Our starting design is an antibody Fv that sits on ribosomal protein eL30 of Saccharolobus solfataricus, with loops from both VH and VL gathered around the place where a target helix turns into a strand.

Here is the target: MIKVSEQQVSFEGELKSLLKTGKVIFGAKRAIKYIKLSKVKMVIVASTLRGDLKQDIMHYAKLSNIPVYEYKGSGWDLGTLCGKPFMISTISIIDEGDSKILDIIKER

And here is the starting design: VH: QVQLVQSGAEVKKPGASVKVSCKASGYTFTDYHLHWVRQAPGQGLEWMGYISPRKGEAKYNEKFKGKATMTSDTSASTAYMELSSLRSDDTAVYYCARGMETYHALDYWGQGTTVTVSS VL: DIVMTQSPSTLSASVGDRVTITCKASQSVLPFLAWYQQKPGKAPKLLISDATTLRSGVPSRFSGSGSGTEFTLTISSLQPDDFATYFCQQTLEYPYTFGQGTKLEIK

Here is the predicted structure of the unmutated complex.
């Protein structure tokens, strides 16, 4: 196995911290709903998110000035990172807790 | 198994201070917030705030800013709450509790510490 | 602050009864709703998180429902061990707030 990139380690670590001390909602349709209610600080989408749902998320997130982070792995990979026995295509961040997950987009 | 063990009951006079401890075991102390909740005699529950052991930072219910100071000692896996300038209406049971993943419901509670303030 | 209002404040019931306790939030709290049971002299015990999820070891006669601003805790067949005070709590935003409590008493 080759060296894990600094960005990947940062995302996985910050995701775990987010789940332990932050507040999140799973699911693409729930994300669209809560974006419209102005309750979401950031959305994470998996690479396998259905194209029509992704288009809707990007559209409503742009209107509400909410950043979207595109995770390169599948929904199964994201579900595994979250310690869940199911696929997760979308994570809506309500509160980042102790995590620095919101800074991932700013670290270009 | 997760356990939160609090220090013993305290009787104080008005104007004094008290420091309540909450020792955690059975989980990684720095991975979770520890919350403080008070219950005055015959009353309901009131959230006071939390300490983040990882960051060493507290979040207070505005009502208790200036009254409560929340700290932690990661080497001892122990959270502390100090109440200053005690008055009789500070008489209550004070609980520490752990915030669960994702939803922050309080999944494990200490046994409570009774603080009685009387002249 | 989000105000949590429970009803009723006191409920008298008999063993075997189906009882329902209601919690109303002053604004939407979505799934960030918890239910606790507290017996005299004891710390509260978490029964239900995210409005509907039973905690491990909680009897299946307990259930939670609702969303948004209105939530219920139901005990399908009341047992002697269930006589206690019940609190709801929202954890969507700070400060976290509790309902005033519902005391469930033997009739």
């Amino acid at each position: 196995m080759i060296k894990v990139s600094e960005q990947q380690v940062s995302f996985e670590g910050e995701l775990k911290s987010l789940l332990k001390t932050g507040k999140v909602i799973f699911g693409a349709k729930r994300a669209i709903k809560y974006i419209k209610l102005s309750k979401v600080k950031m959305v994470i989408v998996a690479s396998t998110l259905r194209g029509d749902l992704k288009q809707d998320i990007m559209h409503y997130a742009k209107l509400s000035n909410i950043p979207v982070y595109e995770y390169k792995g599948s929904g199964w990979d994201l579900g595994t990172l979250c310690g869940k026995p199911f696929m997760i295509s979308t994570i809506s961040i309500i509160d980042e807790g102790d995590s620095k997950i919101l800074d991932i987009i700013k670290e270009r | 198994q997760v356990q939160l063990v609090q220090s013993g009951a305290e009787v104080k006079k008005p104007g004094a201070s008290v420091k309540v401890s909450c020792k955690a075991s059975g989980y990684t102390f720095t991975d979770y917030h520890l919350h403080w909740v008070r219950q005055a005699p015959g009353q309901g529950l009131e959230w006071m705030g939390y300490i983040s052991p990882r960051k060493g930072e507290a979040k207070y219910n505005e009502k208790f800013k200036g009254k409560a100071t929340m700290t932690s000692d990661t080497s001892a896996s122990t959270a502390y709450m100090e109440l200053s300038s005690l008055r009789s209406d500070d008489t209550a049971v004070y609980y520490c509790a752990r915030g669960m993943e994702t939803y922050h419901a309080l999944d494990y509670w200490g046994q409570g510490t009774t603080v009685t303030v009387s002249s | 602050d989000i105000v949590m209002t429970q009803s009723p404040s006191t409920l008298s019931a008999s063993v075997g009864d189906r009882v329902t306790i209601t919690c109303k939030a002053s604004q939407s709290v979505l799934p960030f709703l918890a239910w606790y049971q507290q017996k005299p002299g004891k710390a509260p015990k978490l029964l239900i998180s995210d409005a509907t999820t039973l905690r491990s070891g909680v009897p299946s006669r307990f259930s939670g429902s609702g969303s948004g601003t209105e939530f219920t805790l139901t005990i399908s067949s009341l047992q002697p061990d269930d006589f206690a005070t019940y609190f709801c709590q929202q954890t969507l935003e700070y400060p976290y707030t509790f309902g005033q409590g519902t005391k469930l008493e033997i009739k």

None of these binders has been made or tested, so every structure and binding effect is a prediction. Numbering runs sequentially along each chain, with no antibody scheme. Binder residues carry the label VH or VL, and unlabelled residues belong to the target.

At the outset, VH D31 forms a salt bridge with K20, while VH H33 and VH S52 hydrogen-bond to D98. The third VH loop follows the target from L19 to V24. VL F32 rests on K23, I25 and I94, and the third VL loop offers hydrogen bonds to K23 and D95. We compare each step with the parent sequence, meaning the best design so far.

We begin with E to A at position 101 of VH and Y to D at position 96 of VL, which are predicted to leave us a slightly better binder. The alanine keeps contact with K20 but lets go of L19. The aspartate only grazes K23, where the tyrosine made a hydrogen bond, and VL Y94 trades its bond to D95 for packing on K23. A negative charge near that lysine may help, though we cannot separate the substitutions. Both carry forward.

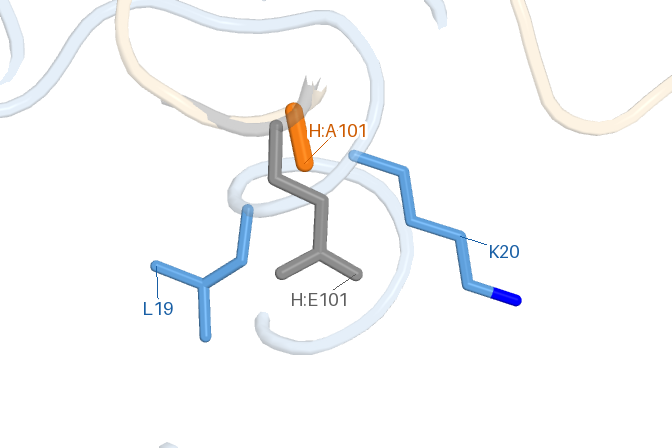
E to A at VH position 101 beside L19 and K20, with the old side chain gray, the new one orange and target residues blue. The close-ups each come from a single predicted structure, whose polar contacts are dashed; the text counts only contacts that most of the models share.

Step two combines H to N at position 33 and H to D at position 104 of VH with F to V at position 32 of VL, and in the prediction it badly underperforms the parent sequence. No reliable pose emerges, so we can only consider what is removed: histidines that engaged D98 and the stretch from T21 to K23, and a ring lying on K23 and I25. Any of these losses could be responsible.

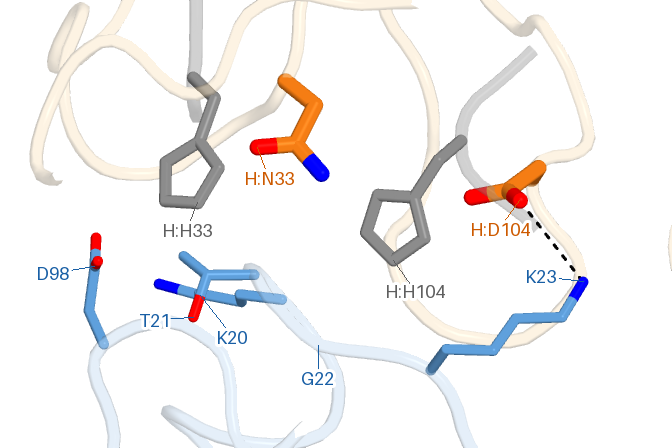
H to N at VH position 33 and H to D at VH position 104, with T21, G22, K23 and D98.

After T to Q at position 102 and H to N at position 104 of VH, predicted affinity is about unchanged. The glutamine keeps the backbone pairing with L19, extends it to V24, and lies against both residues and F26. The smaller asparagine still bonds to the G22 backbone but no longer covers T21. Gain and loss may cancel, and we keep the parent sequence.

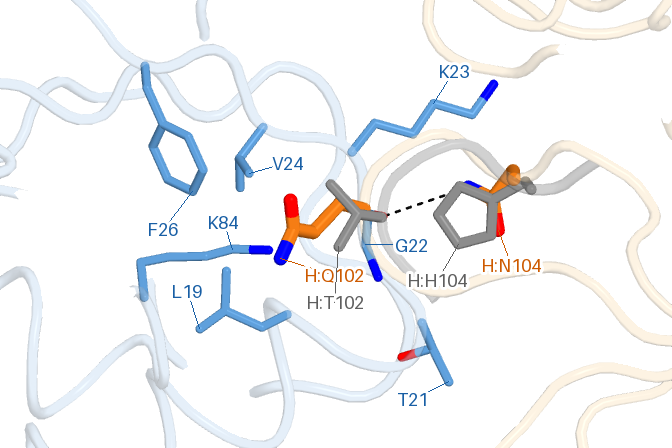
T to Q at VH position 102 and H to N at VH position 104, with L19, T21, G22, V24 and F26.

With T to F at position 102 of VH, plus Q to F at position 27 and P to L at position 31 of VL, modelled binding appears essentially unaffected. VH F102 adds packing against L19, F26 and K84. However, VL F27 replaces a hydrogen bond to K39 with simple contact, and VL L31 gives up the proline's hold on I25. None of these is kept.

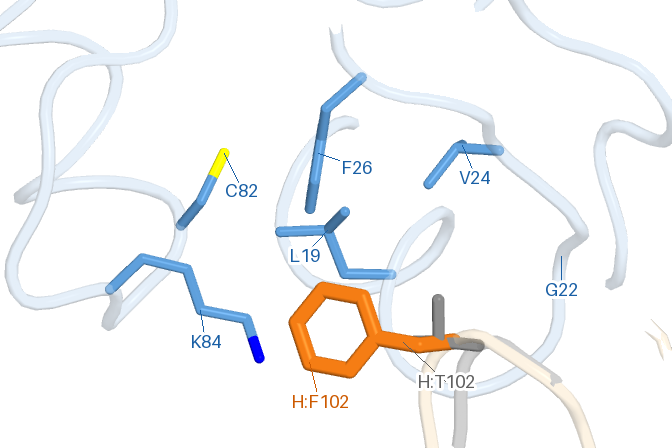
T to F at VH position 102, near L19, F26 and K84.

Next, S to R at position 52 of VH and Y to M at position 94 of VL give far weaker predicted binding than the parent sequence. The serine bonded to D98 and the tyrosine lay against K23, but the variant cannot be placed with confidence. Arginine beside an aspartate sounds attractive, yet it may be too large for the serine's space. Losing the tyrosine could also matter.

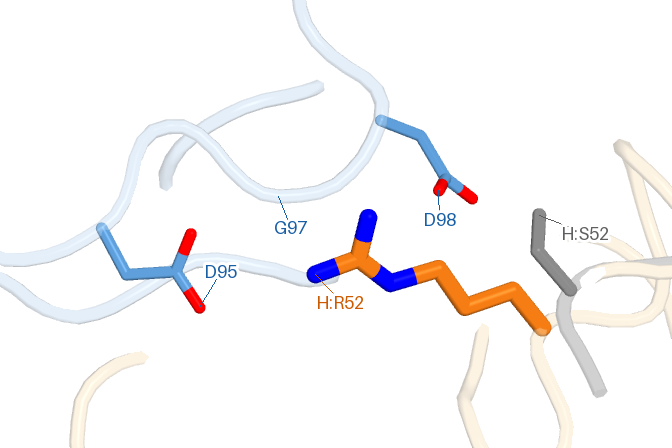
S to R at VH position 52, with D95, G97 and D98.

Y to S at position 32 of VH and S to Y at position 28 of VL put predicted affinity in the improved class. The VH position is at the edge of contact before and after. VL Y28, though, spreads over K33, Y34 and L37, a helical surface the serine only brushed. Covering that patch plausibly explains the gain, which comes even as VH T102 loses its hydrogen bonds to L19. Both substitutions join the parent sequence.

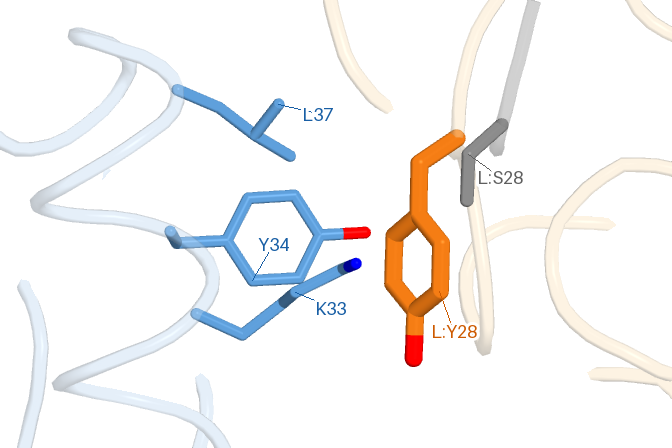
S to Y at VL position 28, with K33, Y34 and L37.

Against this new parent sequence, A to E at position 101 and Y to S at position 103 of VH are predicted to leave binding much as it is. The glutamate touches L19 and K20 where alanine touched K20 and T21, and the serine skims G22 and K23 where tyrosine had no lasting contact. VH T102 pairs with the target backbone again, without a net benefit, so we set these aside.

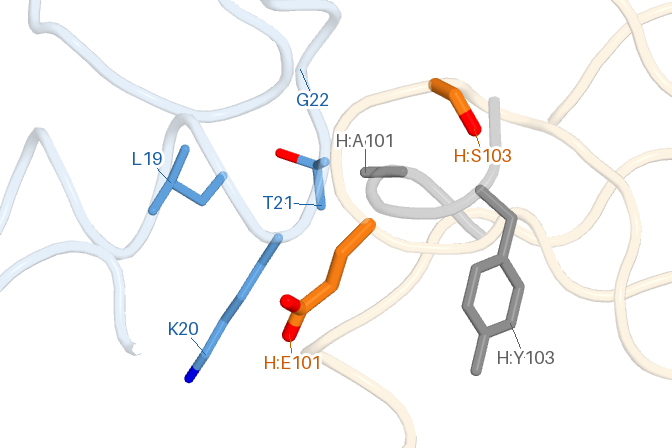
A to E at VH position 101 and Y to S at VH position 103, along L19 to G22.

Step eight takes A to E at position 101 of VH with Y to S at position 28 and L to F at position 92 of VL, and its computed binding roughly matches the parent sequence. VL S28 swaps the helix packing for a hydrogen bond to Y34. VL F92 reaches I94 and bonds to K23 through its backbone, which may compensate. The parent sequence stays.

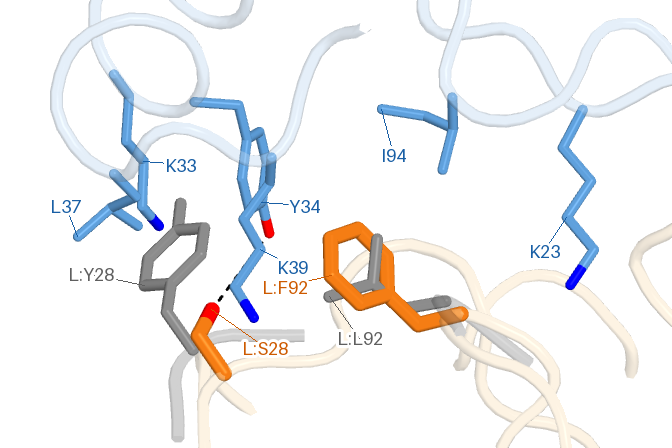
Y to S at VL position 28 and L to F at VL position 92, with K23, Y34, K39 and I94.

Expected affinity after Q to Y at position 27, V to F at position 29 and F to S at position 32, all in VL, is about unchanged. VL Y27 and VL S32 fall out of steady contact, giving up the K39 bond and the packing on I25, Y34 and I94. VL F29 takes over K33 and Y34 from VL Y28. The ring at VL position 32 thus seems dispensable in this setting, though we adopt nothing here.

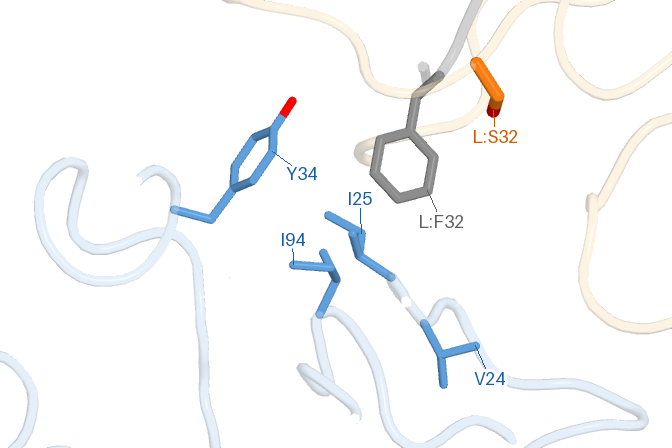
F to S at VL position 32, with I25, Y34 and I94.

In the presence of A to S at position 101 of VH, with Y to S at position 28 and L to F at position 92 of VL, predicted binding appears slightly diminished. VH S101 keeps K20 but loses T21. VL S28 bonds to K33 and Y34 without reaching L37, and VL F92 adds I94. Only VH position 101 differs from step eight, suggesting a small preference for glutamate over serine that the contacts do not clearly explain.

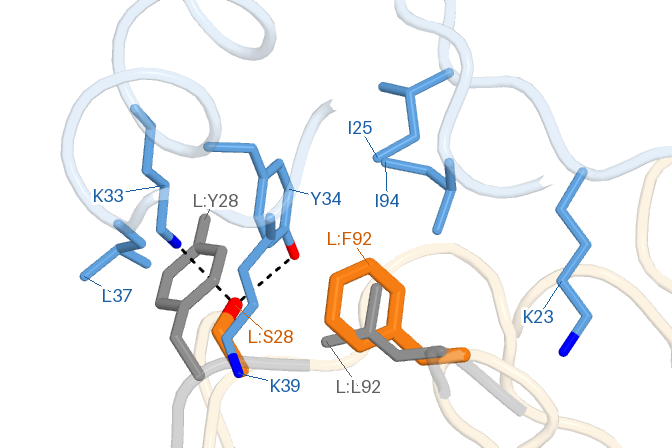
Y to S at VL position 28 and L to F at VL position 92, with K33, Y34, L37 and I94.

Now take H to R at position 33 and R to M at position 54 of VH, with L to Y at position 92 of VL: predicted binding is far weaker than for the parent sequence. There is no dependable pose to inspect. VH R54 sat near the like charge of K20, and VL L92, on Y34 and K39, has already given way to a ring with little harm. Suspicion therefore falls on losing VH H33 from T21 and D98, although that substitution is never tested alone.

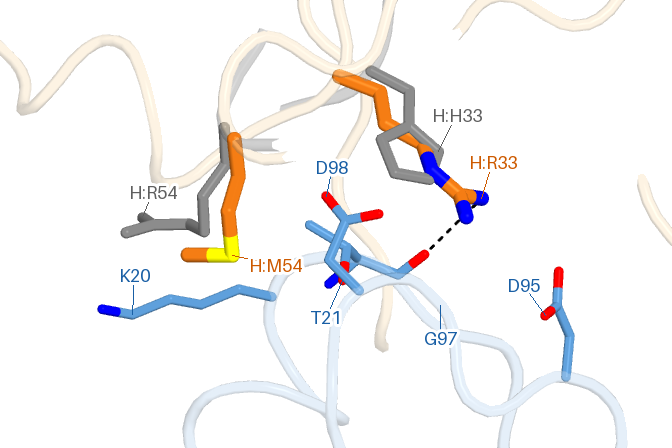
H to R at VH position 33 and R to M at VH position 54, with K20, T21 and D98.

For A to E at position 101 of VH and P to I at position 31 of VL, computed affinity counts as essentially unaltered. The isoleucine settles on I25, which the proline only grazed, while the glutamate sits more loosely than the alanine. VH T102 regains L19, but VL Y28 slips off K33 and Y34. It looks like an even trade, and the parent sequence stands.

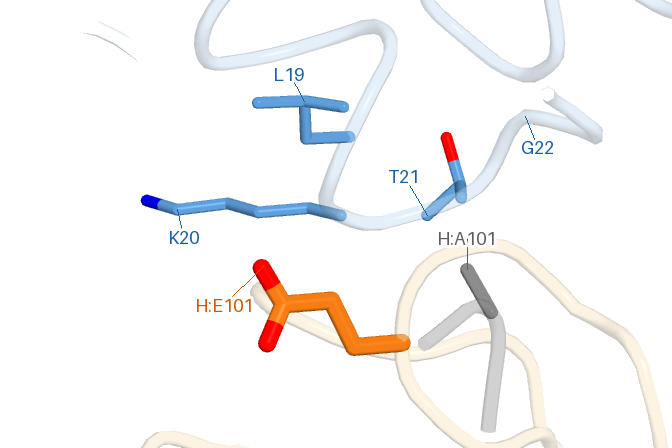
A to E at VH position 101, with L19, K20, T21 and G22.

D to F at position 31 of VH and P to Q at position 31 of VL are predicted to make a much poorer binder. The phenylalanine still lies against K20 but cannot form the salt bridge. The glutamine gains hydrogen bonds to R30 and Y34, while its VL neighbours lose a bond to K39 and packing on K33. Since other replacements of that proline were tolerated, the missing salt bridge is the likelier cause.

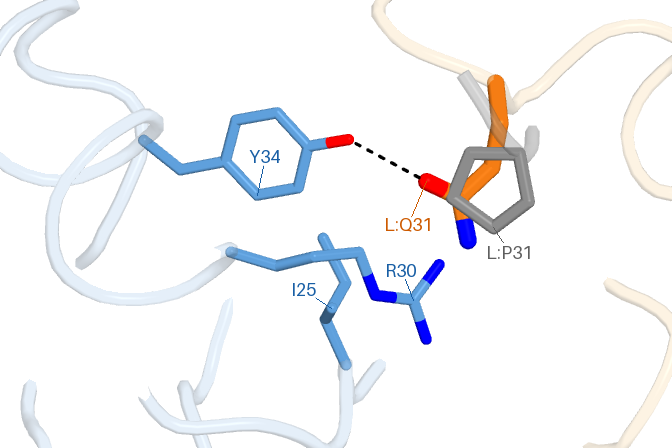
P to Q at VL position 31, with I25, R30 and Y34.

Step fourteen brings T to E at position 102, Y to S at position 103 and H to Q at position 104 of VH, and is predicted to outperform the parent sequence. Where threonine hardly met L19, glutamate pairs its backbone with L19 and V24, lies against them and F26, and forms a salt bridge with K84. VH Q104 rests on T21 and K23, where the histidine had drifted away, and VH S103 stays peripheral. Glutamine at VH position 102 made similar contacts without the salt bridge or a gain, so the charge may matter, though the accompanying substitutions differ. We keep all three.

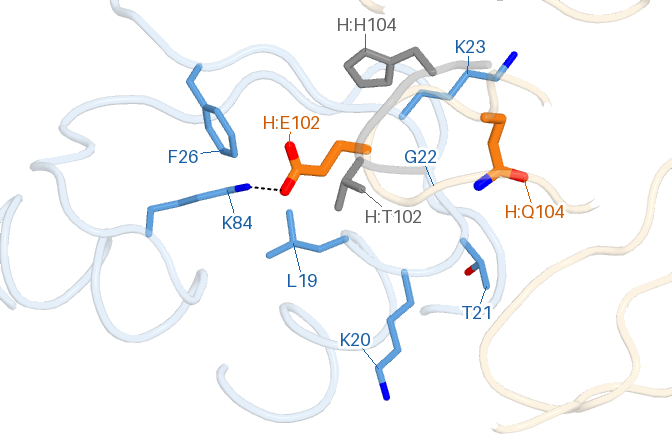
T to E at VH position 102 and H to Q at VH position 104, with L19, T21, K23, F26 and K84.

The best design combines steps one, six and fourteen, and has a confidently modelled interface and far better predicted binding than the start: VH: QVQLVQSGAEVKKPGASVKVSCKASGYTFTDSHLHWVRQAPGQGLEWMGYISPRKGEAKYNEKFKGKATMTSDTSASTAYMELSSLRSDDTAVYYCARGMAESQALDYWGQGTTVTVSS VL: DIVMTQSPSTLSASVGDRVTITCKASQYVLPFLAWYQQKPGKAPKLLISDATTLRSGVPSRFSGSGSGTEFTLTISSLQPDDFATYFCQQTLEYPDTFGQGTKLEIK

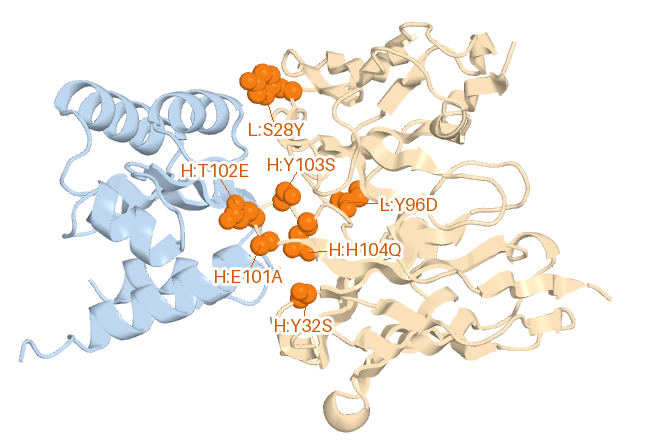
The whole final complex, with the target pale blue, the binder pale orange and side chains that differ from the start as orange spheres.

So what does this target want? The predictions favor acidic side chains facing its lysines: VH D31 at K20, VH E102 at K84, VL D96 at K23 and VL E93 at K39. They favor a third VH loop that pairs with the backbone of L19 and V24, and an aromatic residue such as VL Y28 over K33, Y34 and L37. At D98, they favor keeping the compact hydrogen-bond donors VH H33 and VH S52.

Because substitutions come in groups, these assignments remain inferences, and extra contacts often bring no predicted gain. What the predictions most discourage are combinations that replace VH H33, put a long arginine at VH position 52, or exchange the acid at VH position 31 for a hydrophobic ring.